Redesigning an antibody against a putative CDGSH iron sulfur domain-containing protein

The target was a putative CDGSH iron sulfur domain-containing protein from Deuterostomia.

Target sequence: MKICGSGKVNHKIDKHEAKVVTKIDIEDLGDVTAFCRCWQSAKFPLCDGTHNKHNKDCGDNVGPLLMNRRTDTS

Starting antibody Fv, numbered sequentially along each chain: VH: EVQLVESGGGLVQPGGSLRLSCAASGFTSSFNYAHWVRQAPGKGLEWVASIFLYRGDTSYADSVKGRFTISADTSKNTAYLQMNSLRAEDTAVYYCARSDLILPNDYYEDFIQYWGQGTLVTVSS VL: DIQMTQSPSSLSASVGDRVTITCRASQSIDNRLAWYQQKPGKAPKLLIYSASNLQSGVPSRFSGSRSGTDFTLTISSLQPEDFATYYCQQHYSLIWTFGQGTKVEIK

Folding the sequences together gives this model.
Amino acid sequence: MKICGSGKVNHKIDKHEAKVVTKIDIEDLGDVTAFCRCWQSAKFPLCDGTHNKHNKDCGDNVGPLLMNRRTDTS
Amino acid sequence: EVQLVESGGGLVQPGGSLRLSCAASGFTSSFNYAHWVRQAPGKGLEWVASIFLYRGDTSYADSVKGRFTISADTSKNTAYLQMNSLRAEDTAVYYCARSDLILPNDYYEDFIQYWGQGTLVTVSS
Amino acid sequence: DIQMTQSPSSLSASVGDRVTITCRASQSIDNRLAWYQQKPGKAPKLLIYSASNLQSGVPSRFSGSRSGTDFTLTISSLQPEDFATYYCQQHYSLIWTFGQGTKVEIK
Repeated sequence: MKICGSGKVNHKIDKHEAKVVTKIDIEDLGDVTAFCRCWQSAKFPLCDGTHNKHNKDCGDNVGPLLMNRRTDTS
Repeated sequence: EVQLVESGGGLVQPGGSLRLSCAASGFTSSFNYAHWVRQAPGKGLEWVASIFLYRGDTSYADSVKGRFTISADTSKNTAYLQMNSLRAEDTAVYYCARSDLILPNDYYEDFIQYWGQGTLVTVSS
Repeated sequence: DIQMTQSPSSLSASVGDRVTITCRASQSIDNRLAWYQQKPGKAPKLLIYSASNLQSGVPSRFSGSRSGTDFTLTISSLQPEDFATYYCQQHYSLIWTFGQGTKVEIK
């Protein structure tokens, strides 16, 4: 299936919604969290690696958003 | 420590229904999966169904699709398997299983880290 | 569905032997394969994930490797507690499949 150059960013996530908004409580995050930026993850909003296939198929360079919990080191 | 306790197994006639429950404790993340895996007497493991507890996305083995429904009540930390139109070949020990997602690289992977003790379902006339 | 073909179905071995179990995937699954150990009357236990990563608390005599679609579980020196049935499982797709299992027996 080719979606390259279609003009859309979100091809499959919650298409019945007028706008897809995901809310995450900071308390639910571990020390490192990887969020999907390709809009194709089966584990949305978490990254499942589908961006690698997208990049290969489309010649793109999408990666996850990594969130790190900083800890004090004194 | 993570603990999983299955219940609801028993003897049922073909065409009947049964609901399995799996109570969980000890999880600290909301990003995890619940699974059911079954094992017929003297046979290997067969994956049945999974649910991503955060979004409620489900997946099913072809052998049970349309007959079984996996669900969860996250406020009770409990997963369920509703089994309808049961057949003799559904006879098995049903294991509840859970996955915490891990991040070995720049994306999450899931696999079963935690297993319950199993509950026996026998489908026989 | 991705079929996992496991071999052998059973083997007999002595304490101290090196044991090798193979699992072949019917298509590429990258490194997304897990190995489980199951003793009679017990639930399975995770040994290896992502083909070669040892789960916490699992003895270092267990190792996993990959060559293309062929995956191998190795026990470098079999111990009495290792007599069990071993299963591979692909965790690549949303539809999970297990190999049929390998029973490791005492000889």

Every structure and binding outcome described here was computed, not measured.

Round 1 made heavy-chain D110H and light-chain R32L, and predicted affinity decreased. The variant could not be placed reliably on the target. In the starting design, heavy-chain D110 formed a salt bridge with target K43, while light-chain R32 only grazed target D48 and G49. Histidine cannot supply aspartate's negative charge, so losing the bridge was a plausible cause, though the two changes were not separated. The starting design remained the template, the running best on which each round was built.

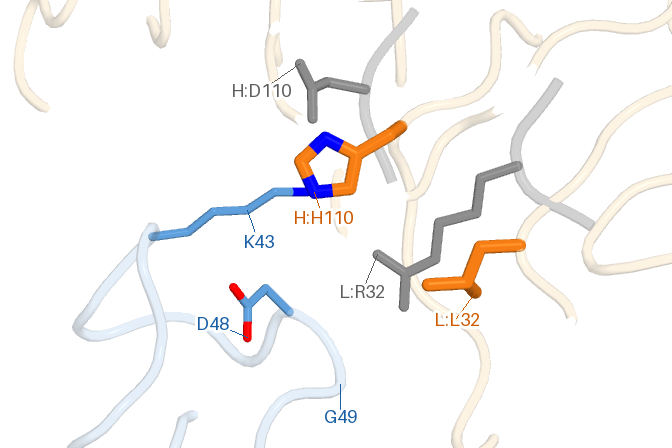
Heavy-chain D110H and light-chain R32L near target K43, D48 and G49, with old side chains gray, new ones orange and target residues blue. The close-ups each come from a single predicted structure, whose polar contacts are dashed; the text counts only contacts that most of the models share.

Round 2 combined heavy-chain Y33H, L103F, D106I and Y108W, giving a poorer predicted binder. No dependable complex emerged. In the template, Y33 touched target K43, L103 lay against target V32 and A34, and D106 met target P64. Heavy-chain Y108 sat among target T33, A34 and L46, hydrogen-bonded to the backbone of V32 and A34, and paired its own backbone with that of C47. Larger side chains at 103 and 108 may have crowded this part of the target.

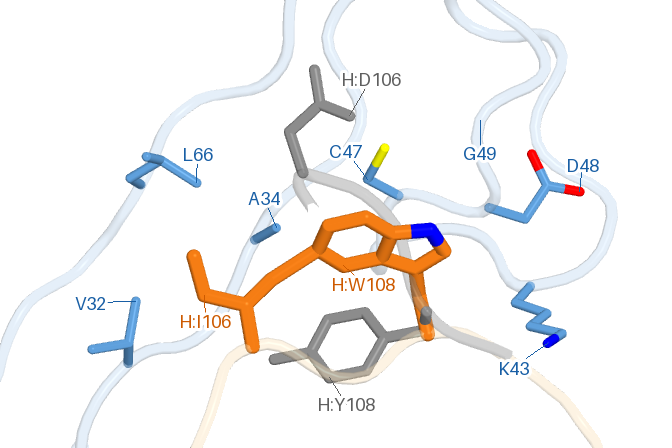
Heavy-chain Y108W and D106I with target V32, A34, K43, C47, D48, G49 and L66.

Round 3 introduced heavy-chain Q113N with light-chain N53R and I95P, and predicted affinity increased greatly. None of these positions touched the target consistently, before or after. Elsewhere, heavy-chain F31 traded target L29 for P45, heavy-chain Y108 traded target T33 for K43, and heavy-chain R55 lost a hydrogen bond to the backbone of target F44. These shifts did not explain so large a gain. An effect on loop shape was possible, since proline restricts the backbone. All three changes entered the template.

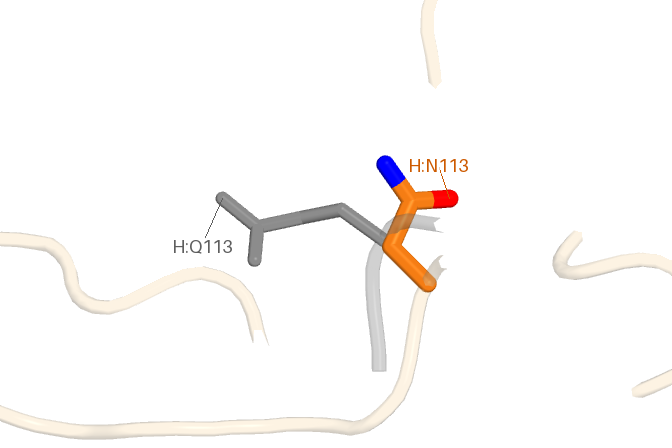
Heavy-chain Q113N, with no target residue near enough to be drawn.

Round 4, with heavy-chain F31T, Y107H and Y108R, produced a large predicted loss. The binding arrangement became uncertain. F31 had covered the hydrophobic target residues I24, P45 and L46, and Y107 had lain along target C47, D48 and G49. Threonine offers much less nonpolar surface than phenylalanine, and arginine at 108 would bring a positive charge near target K43. Either could have contributed, and the template was kept.

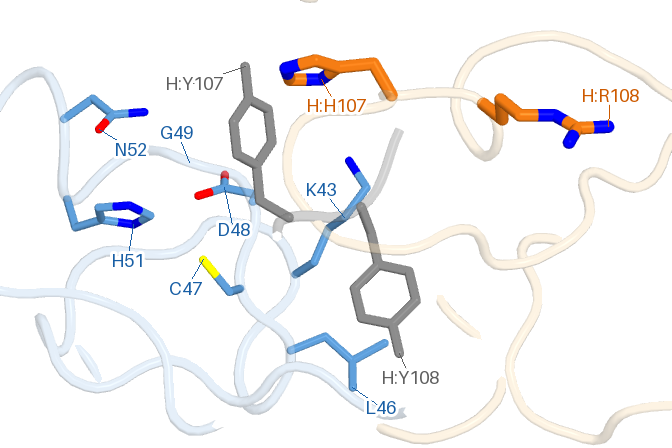
Heavy-chain Y108R and Y107H, overlaid on the template's pose, with target K43, L46 to G49, H51 and N52.

In round 5, heavy-chain Y33N and F52Y were predicted to diminish binding. Both original rings had rested against target K43. N33 replaced its packing with a hydrogen bond to that lysine, while Y52 kept its packing and added a hydrogen bond to the K43 backbone. Heavy-chain L101 and D106 picked up target K43 and L66, respectively, but heavy-chain F31 lost target I24 and heavy-chain Y108 lost K43. The new hydrogen bonds may not have repaid the lost packing, since polar groups must shed water to form them. Neither change was retained.

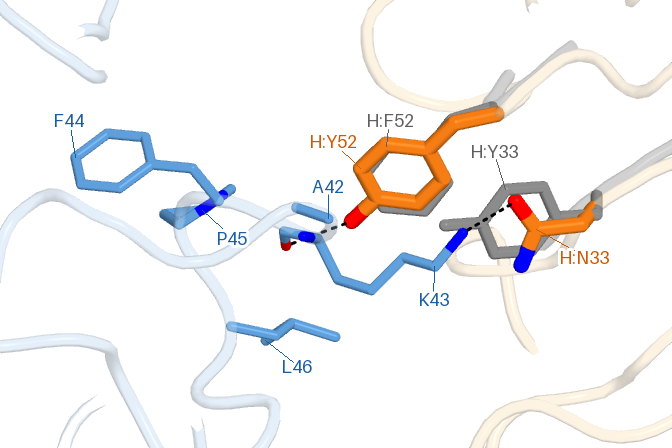
Heavy-chain F52Y and Y33N beside target A42, K43, F44, P45 and L46.

Round 6 tried heavy-chain F31W, Y33F, R55K and Y108N, and predicted affinity decreased sharply. No trustworthy structure was available to show new contacts. R55 had formed a salt bridge with target D14 and leaned on target F44; lysine keeps the charge but lacks arginine's flat, broad end. Tryptophan enlarged the ring at 31, and asparagine removed the one at 108. With several contacts altered at once, no single cause could be assigned.

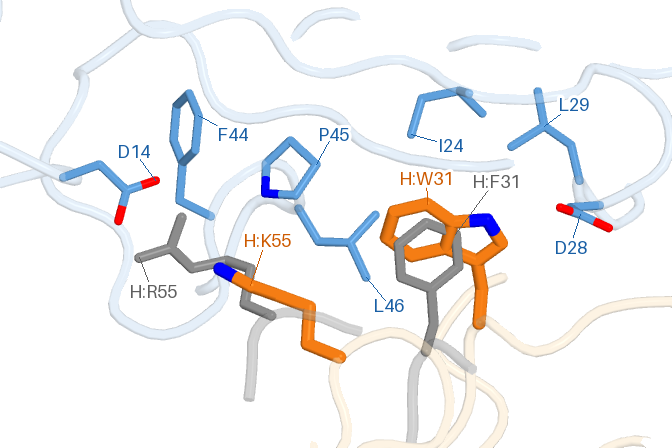
Heavy-chain F31W and R55K with target D14, I24, D28, L29 and F44 to L46.

Round 7 brought heavy-chain Y33F, F52Y, D106Y and Y107V, and predicted affinity was essentially unchanged. F33 still lay against target K43, suggesting that a ring without a hydroxyl could serve there. Y52 hydrogen-bonded to the backbone of target K43 and F44, and Y106 left target P64 for the hydrophobic V32 and L66. On the other hand, the smaller V107 held target D48 and G49 but lost C47, and heavy-chain Y108 lost target K43. Gains and losses may have cancelled, and the template stayed as it was.

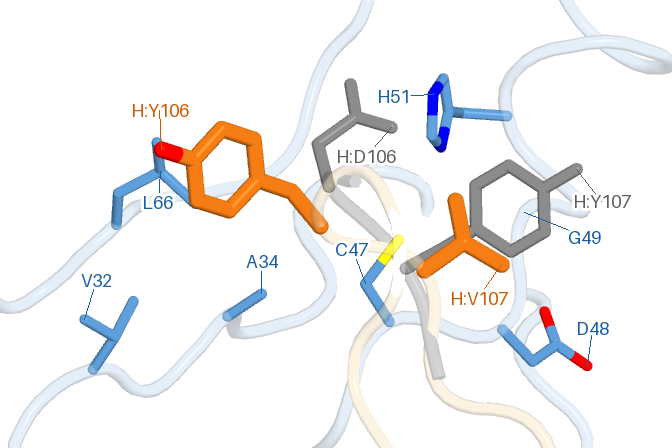
Heavy-chain Y107V and D106Y with target V32, A34, C47 to G49, H51 and L66.

Round 8 changed the heavy chain by S29N, Y54V, L101F and Y108I, making a much poorer predicted binder. Its position on the target was unresolved. S29 had made no lasting contact, and L101 had only brushed target L46. Heavy-chain Y54, however, had rested on target T22 and P45 and hydrogen-bonded to the K23 backbone. Valine at 54 and isoleucine at 108 are hydrophobic, but neither has tyrosine's reach, flat face or hydroxyl, which may have accounted for the loss.

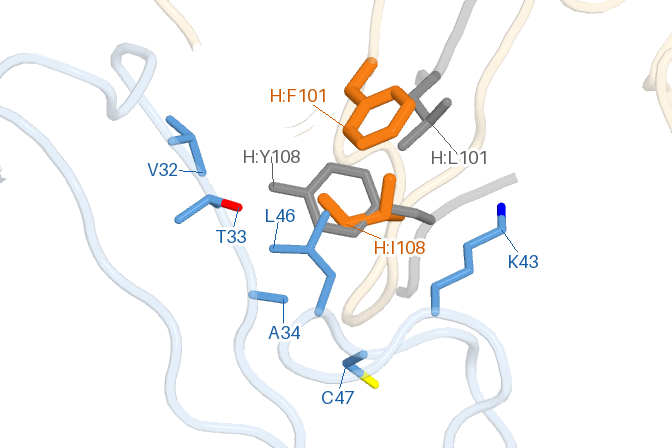
Heavy-chain Y108I and L101F with target V32 to A34, K43, L46 and C47.

Round 9 paired heavy-chain L101F with P104I for a predicted gain. Where leucine had just reached target L46, F101 settled against both L46 and K43. A phenyl ring suits such a site, because lysine has a long nonpolar stem below its charged tip. Heavy-chain L103 lost target A34, and position 104 stayed clear of the target. The new packing was an attractive explanation, although removing a proline could also have altered the loop. The result suggested that L101F had not been the main problem in round 8. Both changes joined the template.

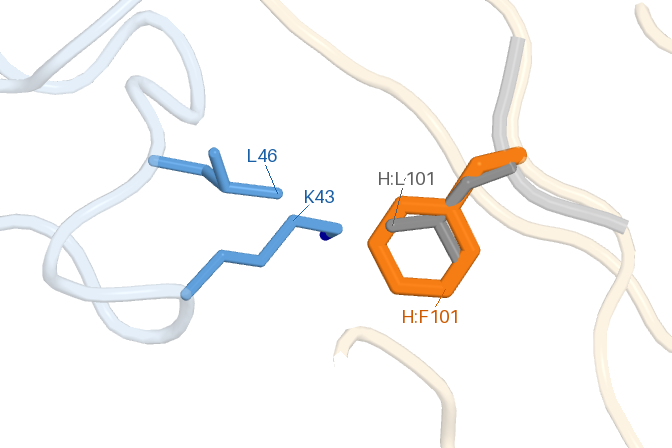
Heavy-chain L101F beside target K43 and L46.

With heavy-chain Y33F, D106Y, Y107I and Y108H in round 10, predicted affinity decreased. F33 kept target K43, Y106 moved from target P64 to L66, and I107 lost target C47. H108 preserved much of tyrosine's role, touching target A34 and L46 and bonding to the backbone of A34 and C47. It also gained packing with target T33 and C47, and exchanged packing on K43 for a hydrogen bond from its own backbone. Yet the bond to the target V32 backbone disappeared, and heavy-chain F101 lost target L46. A well-connected replacement thus did not guarantee improvement, and the template was unchanged.

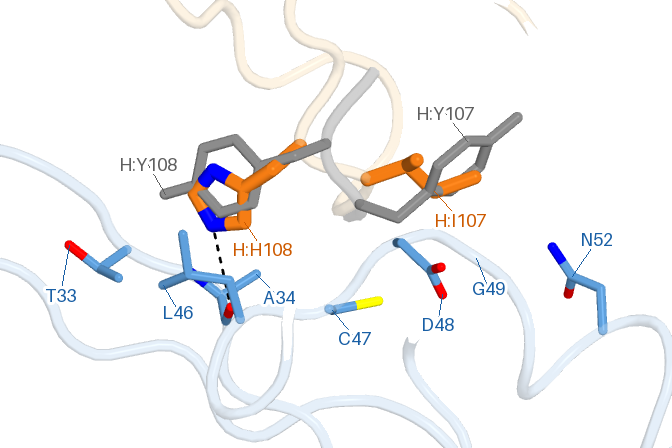
Heavy-chain Y108H and Y107I with target T33, A34, L46 to G49 and N52.

Round 11 combined heavy-chain F52Y, Y54F and E109Q with light-chain W96P, and was predicted to boost binding. Heavy-chain Y52 kept its ring against target K43 and added hydrogen bonds to the backbone of K43 and F44. Heavy-chain F54 gave up the bond to the target K23 backbone, but touched I24 as well as T22 and P45. Heavy-chain 109 still only skimmed target K43, light-chain 96 remained out of contact, and heavy-chain D106 shifted from target P64 to L66. A hydroxyl may have been more useful at 52 than at 54, but F52Y had also appeared in rounds 5 and 7 without a net gain, so it could not take sole credit. All four changes were carried forward.

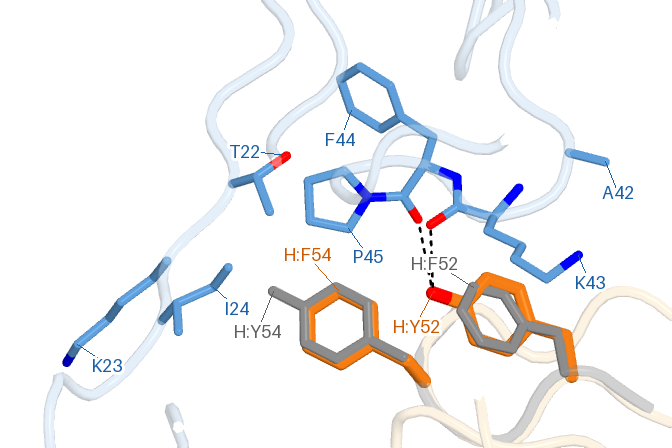
Heavy-chain Y54F and F52Y with target T22 to I24 and A42 to P45.

Round 12 applied heavy-chain Y52L, F54Y, F101I and Y108F, and the predicted loss was large. The complex could not be modelled with confidence. Leucine at 52 and isoleucine at 101 removed rings that had flanked target K43, and phenylalanine at 108 lacked the hydroxyl available for bonding to the target A34 backbone. Tyrosine at 54 had been accommodated in earlier templates, making it a less likely cause.

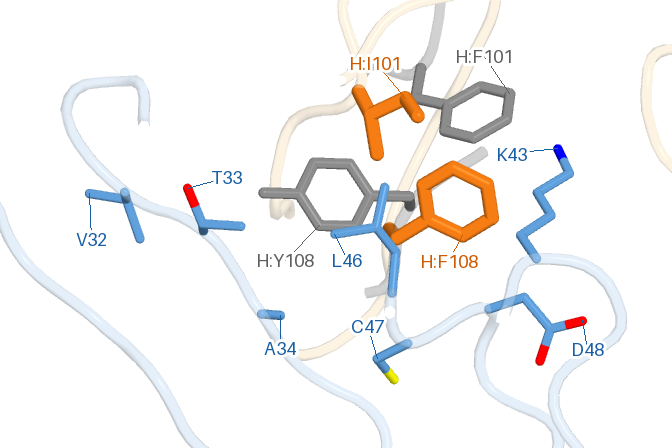
Heavy-chain Y108F and F101I with target V32 to A34, K43 and L46 to D48.

Heavy-chain F31Y, R55L, F101E and Y108T, in round 13, were predicted to diminish binding severely. No clear binding mode was found. Leucine at 55 could not form the salt bridge with target D14, and threonine at 108 was far shorter than tyrosine. Glutamate at 101 might in principle have paired with target K43, but it also put a charge where a ring had covered target L46.

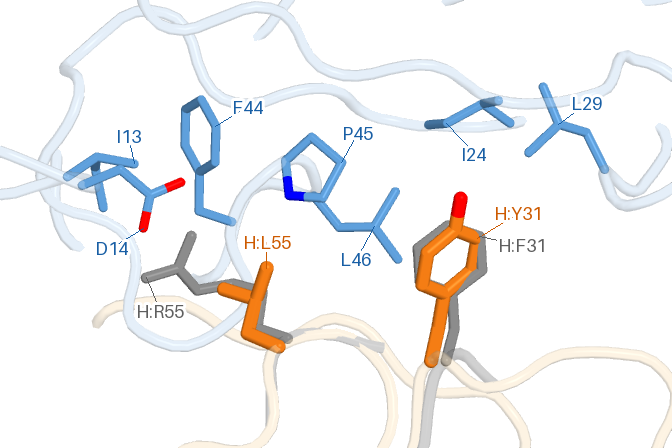
Heavy-chain F31Y and R55L, overlaid on the template's pose, with target I13, D14, I24, L29 and F44 to L46.

Round 14 made heavy-chain F54I, F101Y, D106T and D110Y, yielding a far poorer predicted binder. Its placement was too uncertain to read contacts from. Isoleucine removed the ring over target T22, I24 and P45, and tyrosine at 110 removed the charge that had paired with target K43. Heavy-chain Y108 was untouched, so keeping that residue was evidently not enough.

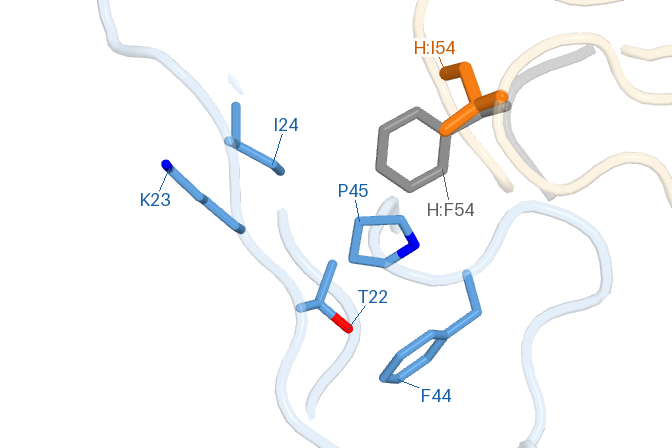
Heavy-chain F54I, overlaid on the template's pose, with target T22 to I24, F44 and P45.

In round 15, heavy-chain Y107E, Y108S and D110E caused a steep predicted loss. E107 kept target G49 and gained a hydrogen bond to N52, but lost C47 and D48. S108 retained the backbone pairing with target C47 and added a side-chain bond to that backbone, yet lost all contact with A34, K43 and L46. E110 still touched target K43 but made no salt bridge, suggesting that length mattered as well as charge. Heavy-chain F31 regained target L29, which apparently did little to compensate.

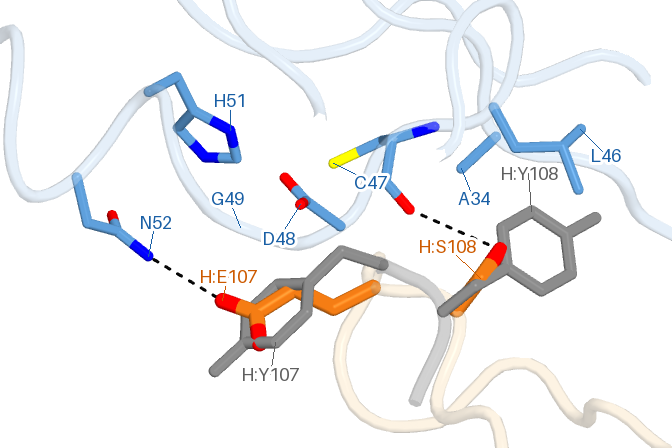
Heavy-chain Y108S and Y107E with target A34, L46 to G49, H51 and N52.

Round 16 tested heavy-chain F31K, R55G, D106F and Y108V, and predicted affinity decreased greatly. The variant had no reliably modelled fit. Lysine at 31 would put a charge against target I24, P45 and L46, glycine at 55 left no side chain for target D14 or F44, and valine at 108 lacked both ring and hydroxyl. Phenylalanine at 106 might have suited target L66, but any benefit was hidden. The template was retained.

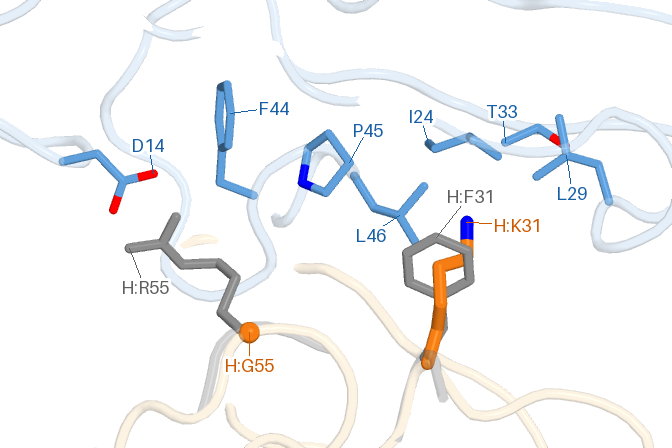
Heavy-chain F31K and R55G, overlaid on the template's pose, with target D14, I24, L29, T33 and F44 to L46.

The best design was the template from round 11, a far better predicted binder than the start, with a confidently modelled interface. It carried heavy-chain F52Y, Y54F, L101F, P104I, E109Q and Q113N, and light-chain N53R, I95P and W96P.

Final design: VH: EVQLVESGGGLVQPGGSLRLSCAASGFTSSFNYAHWVRQAPGKGLEWVASIYLFRGDTSYADSVKGRFTISADTSKNTAYLQMNSLRAEDTAVYYCARSDFILINDYYQDFINYWGQGTLVTVSS VL: DIQMTQSPSSLSASVGDRVTITCRASQSIDNRLAWYQQKPGKAPKLLIYSASRLQSGVPSRFSGSRSGTDFTLTISSLQPEDFATYYCQQHYSLPPTFGQGTKVEIK

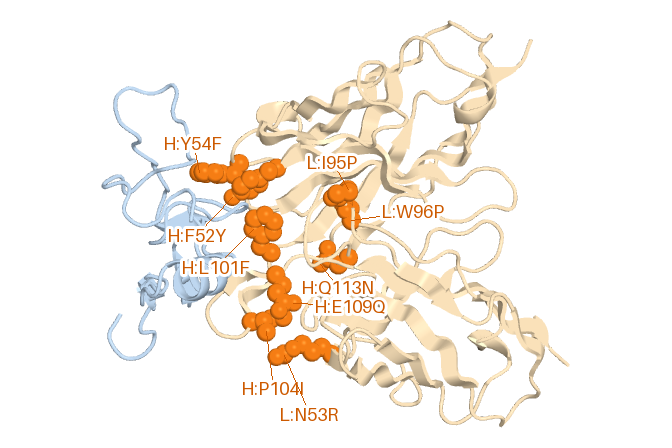
The whole final complex, with the target pale blue, the antibody pale orange and side chains that differ from the start as orange spheres.

For this target, the predictions favored aromatic side chains gathered around the loop from target K43 to G49. Heavy-chain Y33, Y52, F101 and Y108 lay against target K43, with Y52 also bonding to the target backbone and D110 supplying a short acidic partner. Heavy-chain F31 and F54 covered the hydrophobic patch around target I24 and P45, R55 paired with target D14, and L103 met target V32. Heavy-chain Y107 lay along target C47 to G49, while Y108 linked target A34, L46 and C47. Every variant that replaced heavy-chain F31, R55, Y108 or D110 was a poorer predicted binder, though always alongside other changes.

The predictions therefore favored keeping those four residues and the rings at heavy-chain 33, 52, 54 and 101, while leaving some latitude at 106 and 107. They argued against trading broad packing for small polar side chains, placing charges on the hydrophobic patches, or giving up either salt bridge. Positions outside the interface also deserved attention, since the one large predicted gain came from changes with no steady contact with the target.